Client: The target is a helix-turn-helix transcriptional regulator from Roseobacteraceae.

Target sequence: MKPIRSTSDLSAFLRITRQQKGWTQAQLGERAGVAEKHVNRIENGANEPRISTVIALLAALGFELMAQETGADASIGQSVEDLF

Starting minibinder: SKLRFRIWYDTKDGVKPAELTLNKSEESAEVTLEDGDTVRVFKRDDKLMMEVNGEEAALELPSKPEDGKYTFGHSYTDKDGNTKVMVVELEPVN

Co-folded model of the target and the binder:
């Protein structure tokens, strides 16, 4: 998988993940402790959020921030045979 | 004996899923999104790979699924050269 590298990537990830869960912006905001208007602006790229807001939104969606060294080999996943 | 993928991505009409299934006996499977982007999944050296418009990456999954599914984000370059994000659900099914 390829990492998020821009604020527009982050905005898209939040918006798409929210919709994959079937949630409205109001529902995500309620779970994250973020006003619905802020969720809307963040998702549309109209606002650059504080990192604490990003962490709260990600946590509500079931995700955590991780830092990865540039160019690191990230293939620590399962054998494909184990997935079936 | 198959992996079911559901790919959530932006379309002109909002975020929609596309579906793709890789059977255990298959080496690859592919779907074309509404905008013409192609997504292919395949096996390489016992690892699961994903390719969007010819750009490939290994998939990194947590050791255990949540609610029977692995969910992850994937950034990609669309056919027009724009960077986009998809959200992928992977579900092993019998």
């Amino acid at each position: 998988m390829k990492p998020i590298r821009s604020t527009s990537d982050l905005s898209a990830f939040l918006r798409i993940t929210r919709q994959q869960k079937g949630w409205t912006q109001a529902q995500l905001g309620e779970r994250a402790g973020v006003a619905e208007k802020h969720v809307n602006r963040i998702e549309n790229g109209a606002n650059e959020p504080r990192i604490s807001t990003v962490i709260a939104l990600l946590a509500a969606l079931g995700f955590e921030l991780m830092a990865q060294e540039t160019g690191a080999d990230a293939s620590i996943g399962q054998s494909v045979e184990d997935l079936f | 004996s198959k992996l079911r993928f559901r790919i959530w991505y932006d379309t002109k009409d909002g975020v929609k899923p596309a579906e793709l299934t890789l059977n255990k006996s298959e080496e690859s499977a592919e779907v074309t999104l509404e905008d013409g982007d192609t997504v292919r999944v395949f096996k390489r050296d016992d690892k699961l790979m994903m390719e969007v418009n010819g750009e490939e990456a290994a998939l990194e999954l947590p050791s255990k699924p949540e609610d029977g599914k692995y969910t992850f984000g994937h950034s990609y370059t669309d056919k027009d050269g724009n960077t986009k994000v998809m959200v992928v659900e992977l579900e092993p099914v019998n």

Consultant: Every structure and binding outcome here is a prediction, with no measurement behind it.

Client: Is the binder mutation D46K an upgrade over the starting design?

Consultant: No, it's a predicted sideways move. Lysine removes a negative charge near target E81 but gives up hydrogen bonds, including one to target S79, so the effects may cancel. The loop's backbone still bonds to target V80.

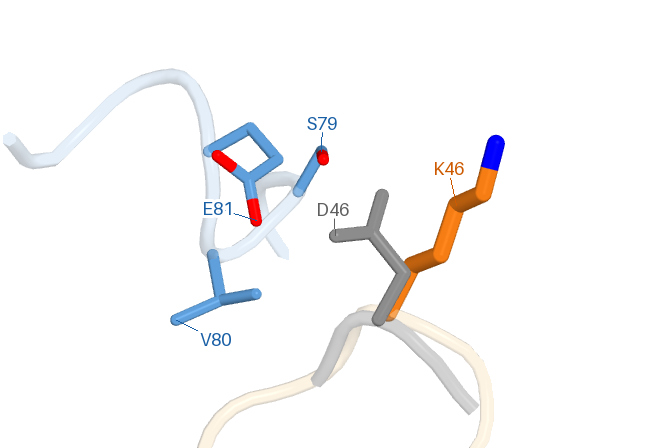
D46K beside target S79, V80 and E81, with the old side chain gray, the new one orange and target residues blue. Each close-up shows one of several predicted models, with close polar atoms joined by dashes; some don't hold up in repeat predictions, and the text doesn't count them.

Client: Relative to the parent, meaning the best design so far, would K43D with E89D be expected to raise or lower binding?

Consultant: Lower it, the prediction suggests. D43 loses lysine's contact with target F84, while D89 keeps its hydrogen bond to target Q20 but no longer rests against it. Both side chains may be too short.

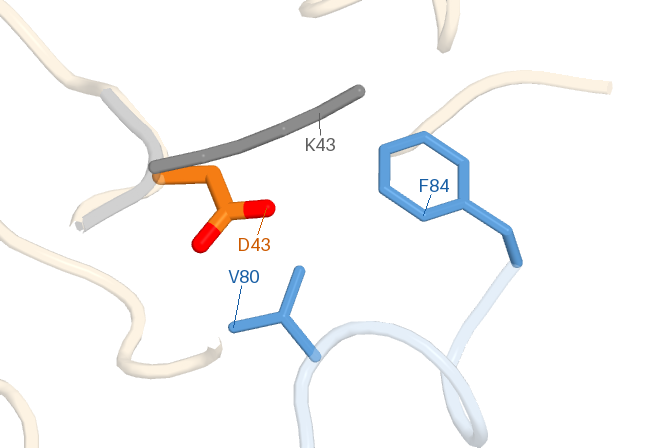
K43D with target V80 and F84.

Client: Tell me whether K24E, K64P and H74E leave modelled binding better or worse.

Consultant: Neither; predicted binding looks about equal. E24 still meets target F84, and P64 sacrifices only a glancing contact with target Q78. Like histidine, E74 touches target M1 and bonds to target K2's backbone, though it stops packing against K2.

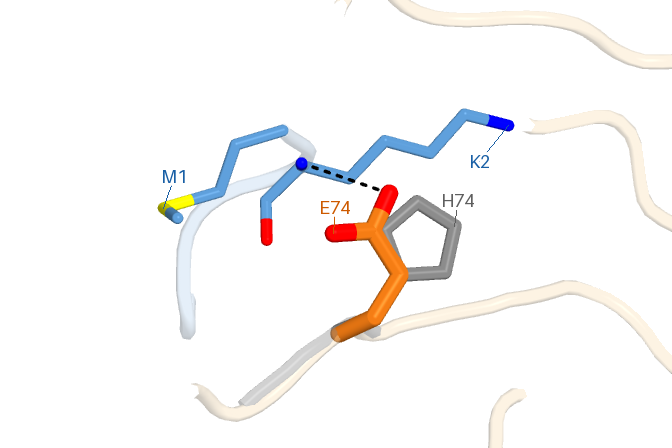
H74E with target M1 and K2.

Client: Is the D46N design predicted to be a poorer binder than the parent?

Consultant: No, it's modelled as equivalent. Neutral asparagine keeps the bond to target S79 and the backbone pairing with target V80, so this loop apparently needs no negative charge there.

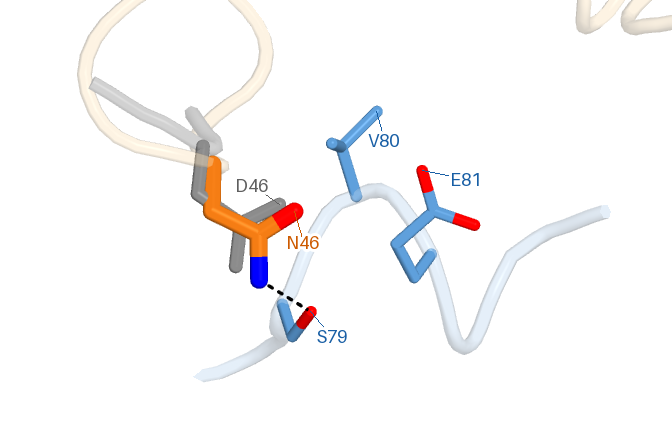
D46N with target S79, V80 and E81.

Client: Are D10W, L61M and H74F together an upgrade?

Consultant: No, a large predicted downgrade, with no reliable placement on the target. In the parent, D10 forms a salt bridge with target R15, L61 touches target L83, and H74 bonds to target K2's backbone. Removing the polar contacts may matter, but no mutation is isolated.

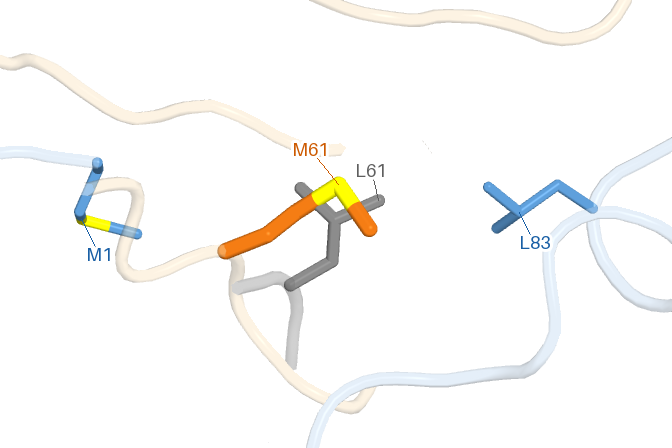
L61M laid onto the parent's pose, with target M1 and L83.

Client: Is K47M predicted to raise or lower binding?

Consultant: Neither; binding is expected to stay unchanged. Lysine's hydrogen bond to the backbone of target G77 gives way to a faint contact with target V80, suggesting that bond contributes little.

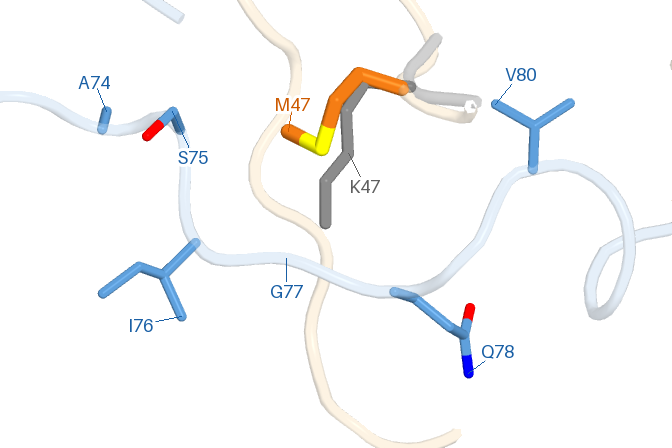
K47M with target A74 through Q78 and V80.

Client: Do D10G, L22P and L48I leave computed binding better or worse?

Consultant: Far worse in the prediction, and the bound arrangement is uncertain. Glycine cannot pair with target R15, proline may disrupt the binder's second strand near target F84, and isoleucine reshapes a contact with target V80. Any of these could contribute.

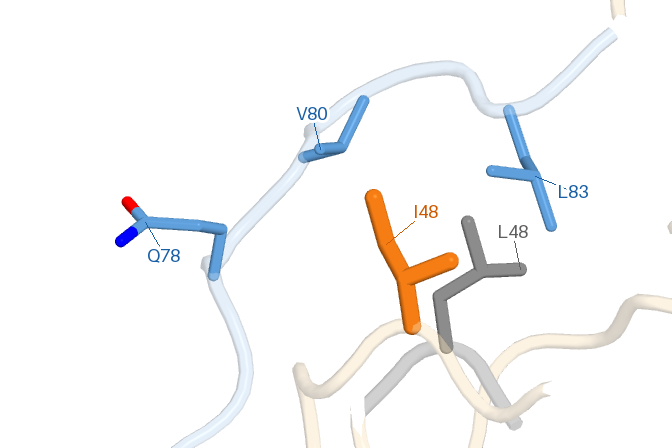
L48I with target Q78, V80 and L83.

Client: Is the V15T design expected to be a poorer binder?

Consultant: Yes, it's predicted to be much poorer, with no dependable pose. Valine, on the second strand, lies against target I16 and Q19. Threonine is similar in size, so its hydroxyl probably suits this largely hydrophobic contact badly.

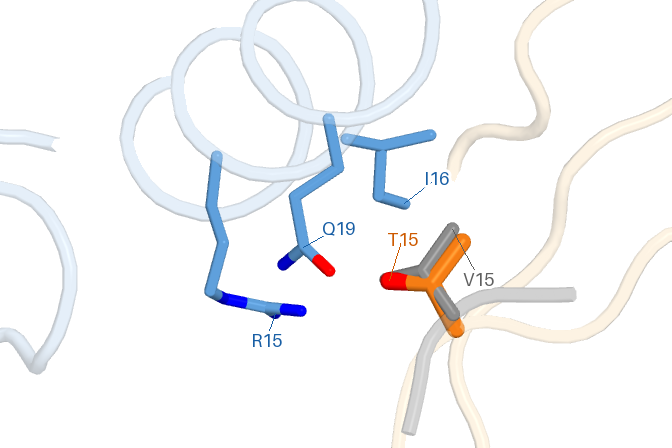
V15T laid onto the parent's pose, with target R15, I16 and Q19.

Client: Is combining D10E, E55S and T83V an upgrade?

Consultant: No, a computed downgrade. E10 keeps the salt bridge to target R15, and position 83 still just grazes target D9. S55 replaces a salt bridge and packing at target K2 with a hydrogen bond, a plausible but unproven cause.

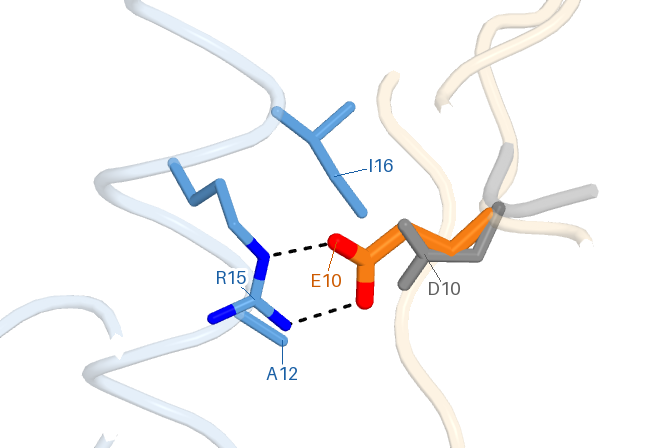
D10E with target A12, R15 and I16.

Client: Would W8T, L59V and S63Q be expected to raise or lower binding?

Consultant: Lower it sharply, the prediction says, leaving no trustworthy pose. The parent's W8 lies against target Q20, L59 brushes target M1, and S63's backbone bonds to target Q78. Losing the large ring may hurt, but the effects can't be separated.

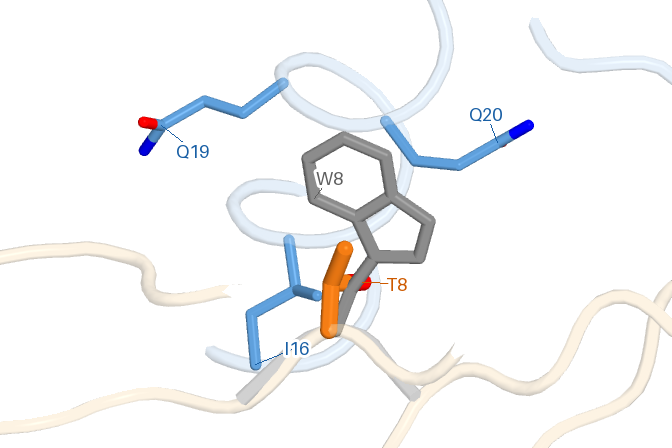
W8T laid onto the parent's pose, with target I16, Q19 and Q20.

Client: Tell me whether D10N alone leaves predicted binding better or worse.

Consultant: Far worse, as modelled, with no convincing docked position. Asparagine keeps aspartate's size but drops its charge, which suggests that the salt bridge to target R15 is an anchor.

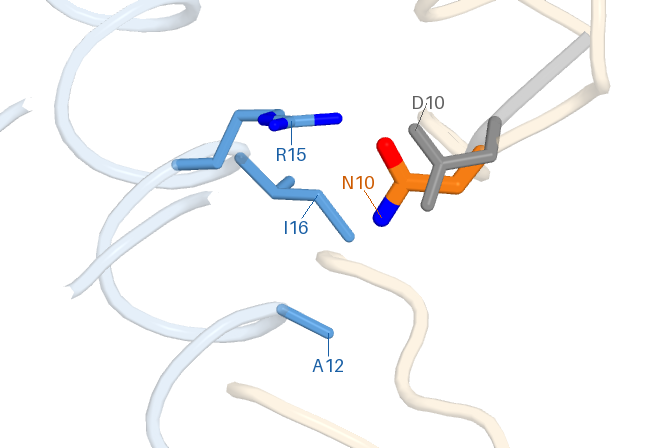
D10N with target A12, R15 and I16.

Client: Is the L61W design modelled as a poorer binder?

Consultant: No, it's predicted to bind better, and it becomes the parent. Leucine in this loop contacts only target L83. Tryptophan also spans target Q78, S79 and V80, and its backbone bonds to Q78. The broad ring probably fills space along the target's C-terminal segment.

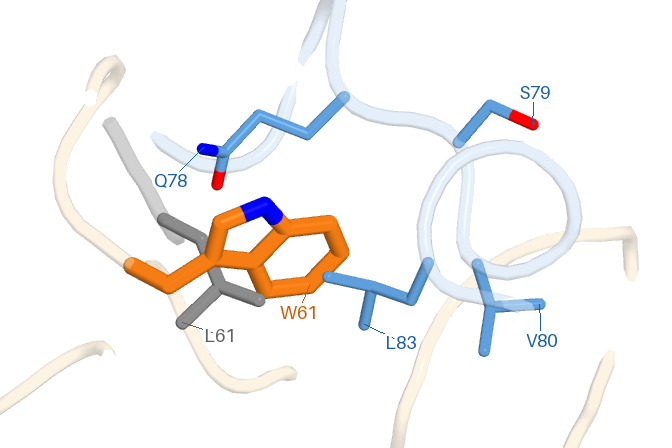
L61W with target Q78, S79, V80 and L83.

Client: Are K43R, E55D and Y70W an upgrade over this new parent?

Consultant: No, a predicted downgrade. Each keeps its target partners: V80 and F84 for R43, K2 for D55, and L83 for W70. Binder D46 and P92 lose contacts elsewhere, but nothing clearly explains the result.

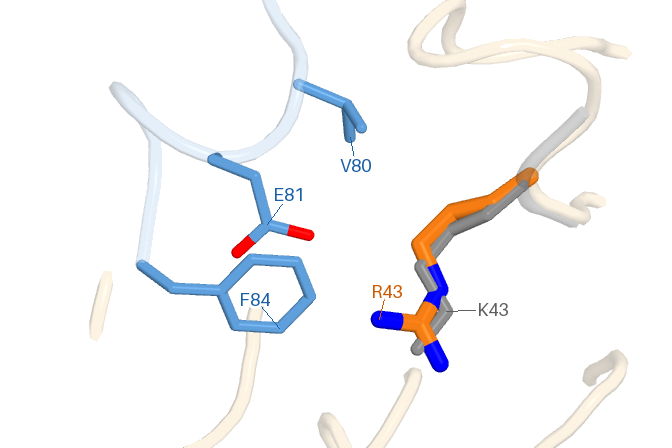
K43R with target V80, E81 and F84.

Client: Are binder mutations K2Y and L3D predicted to raise or lower binding?

Consultant: They're expected to lower it greatly. Binder position 2 only skims target F84 either way, but D3 loses leucine's packing against target L83 and F84. Putting a charge by that hydrophobic pair is the likelier cause.

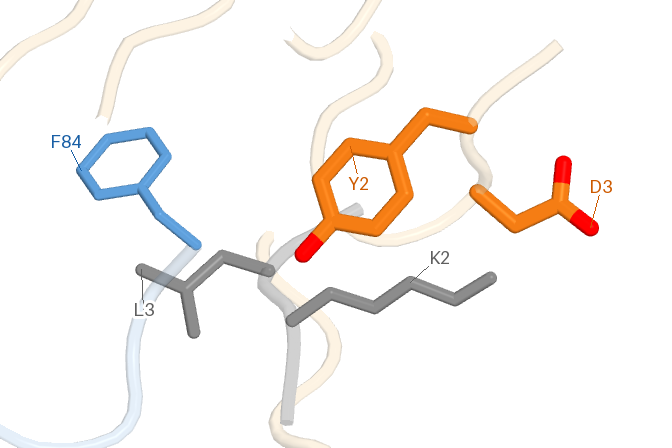
L3D and K2Y near target F84, with the old binder laid onto the new pose.

Client: Do L59F and T83A leave modelled binding better or worse?

Consultant: Better, by prediction, and both join the parent. L59 only brushes target S75 and Q78, whereas F59 settles against target M1, as binder M50, A57 and H74 now do. A83 gives up a marginal contact with target D9. Enclosing the target's methionine may explain the gain, though neither mutation appears alone.

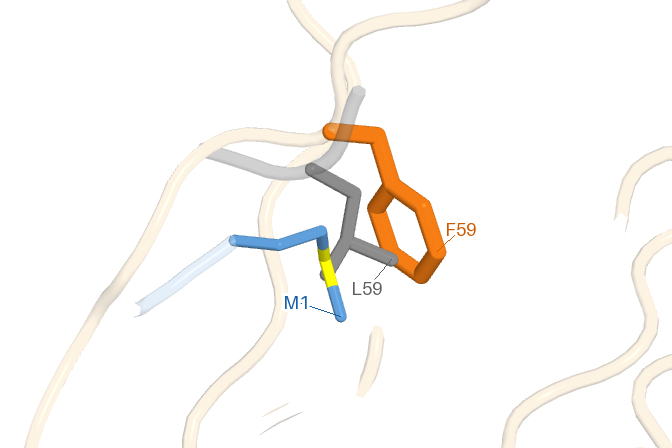
L59F with target M1.

Client: Is the design with L3Y and A57M expected to be a poorer binder?

Consultant: Yes, far poorer as computed. Y3 keeps target F84 but trades target L83 for V80, while binder K43 loses its hold on target V80 and F84. M57 loses alanine's contact with target M1. Either replacement may be too bulky.

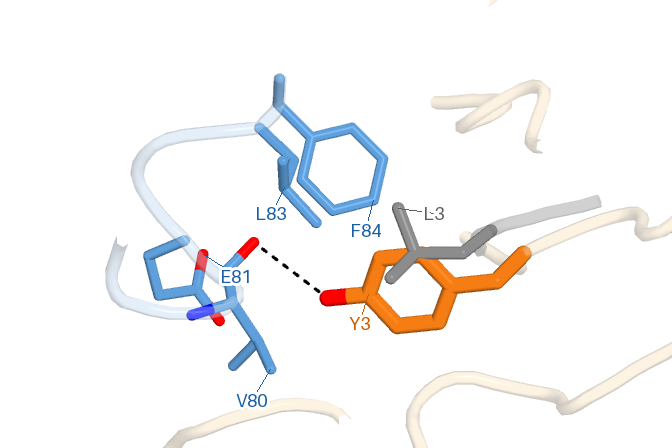
L3Y with target V80, E81, L83 and F84.

Client: Are K47R, M50V and E60N an upgrade?

Consultant: Yes, a predicted upgrade, and all three carry forward. As in the parent, position 47 forms a salt bridge with target D73, 50 touches target M1, and 60 meets target A74 and S75. R47 loses a hydrogen bond to target S75, while the binder's own S75 gains one to target K2's backbone. These small shifts don't readily explain the gain.

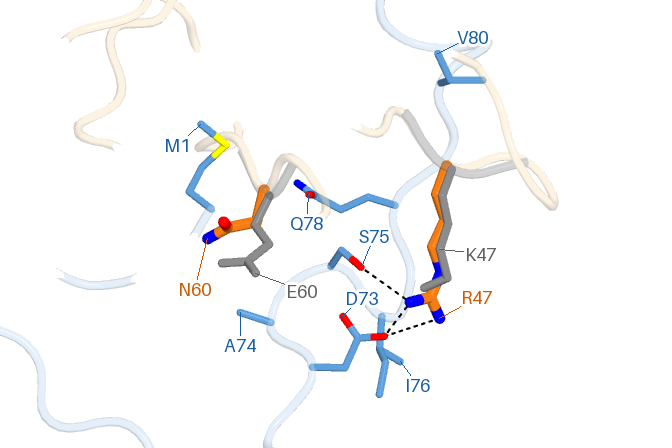
E60N and K47R with target residues including D73, A74 and S75.

Client: Would D46K with H74F be expected to raise or lower binding?

Consultant: Lower it greatly, according to the prediction. K46 again loses target S79, while F74 loses target M1 and the bond to target K2's backbone. D46K alone is neutral in the starting design, so suspicion falls on phenylalanine, whose side chain cannot hydrogen bond, although the parent now differs.

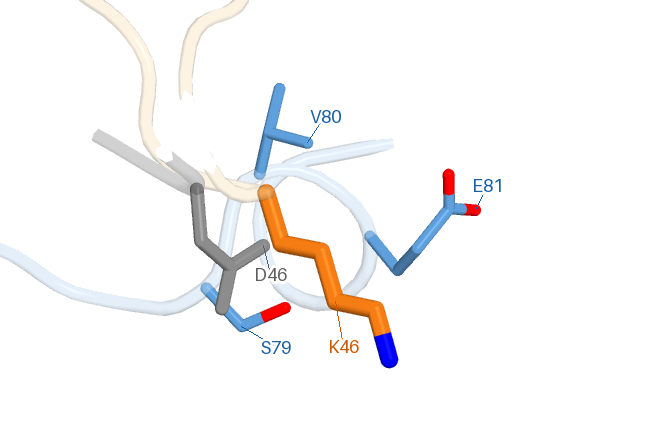
D46K with target S79, V80 and E81.

Client: Tell me whether W61F leaves predicted binding better or worse.

Consultant: Worse, as modelled. Phenylalanine still touches target Q78 and L83, but loses target S79 and V80 and the hydrogen bond to Q78. Tryptophan's size seems to matter beyond its being aromatic.

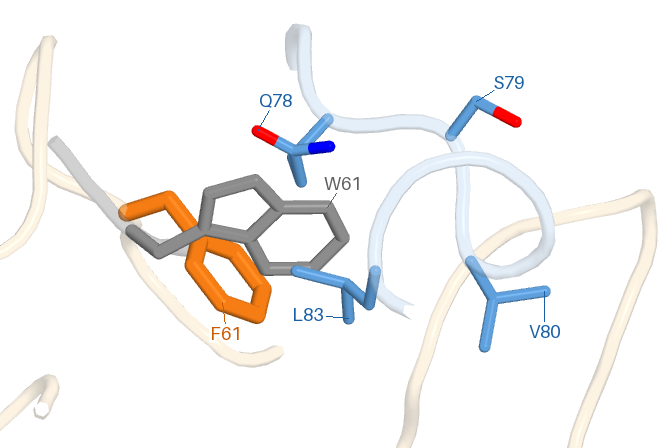
W61F with target Q78, S79, V80 and L83.

Client: Which design is best overall?

Consultant: The one carrying K47R, M50V, L59F, E60N, L61W and T83A. It's predicted to bind far better than the start, with a confidently modelled interface.

Final sequence: SKLRFRIWYDTKDGVKPAELTLNKSEESAEVTLEDGDTVRVFKRDDRLMVEVNGEEAAFNWPSKPEDGKYTFGHSYTDKDGNAKVMVVELEPVN

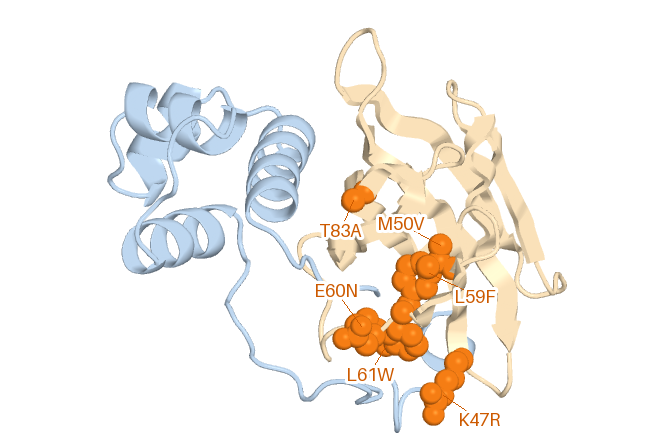
The final complex, with the target pale blue, the binder pale orange and side chains that differ from the start as orange spheres.

Client: What does this target want from a binder?

Consultant: Along the target's helix from D9 to Q20, the predictions favor an acidic residue at binder position 10 for target R15 and a nonpolar valine at 15 for target I16. Binder W8, V85, V87 and E89 cover more of that helix.

At the target's C-terminal end, they favor tryptophan at binder position 61. Combined mutations also suggest keeping binder L3 and K43 against the hydrophobic patch of target V80, L83 and F84.

At the target's N-terminus, again judging from combined mutations, they favor binder F59 and a small A57 around target M1, with glutamate at 55 and a hydrogen-bonding side chain at 74 for target K2.

Binder positions 46 and 47 tolerate some change. The predictions argue most directly against neutralizing D10, making V15 polar or shrinking W61, and more tentatively against aspartate or tyrosine at 3 and phenylalanine at 74.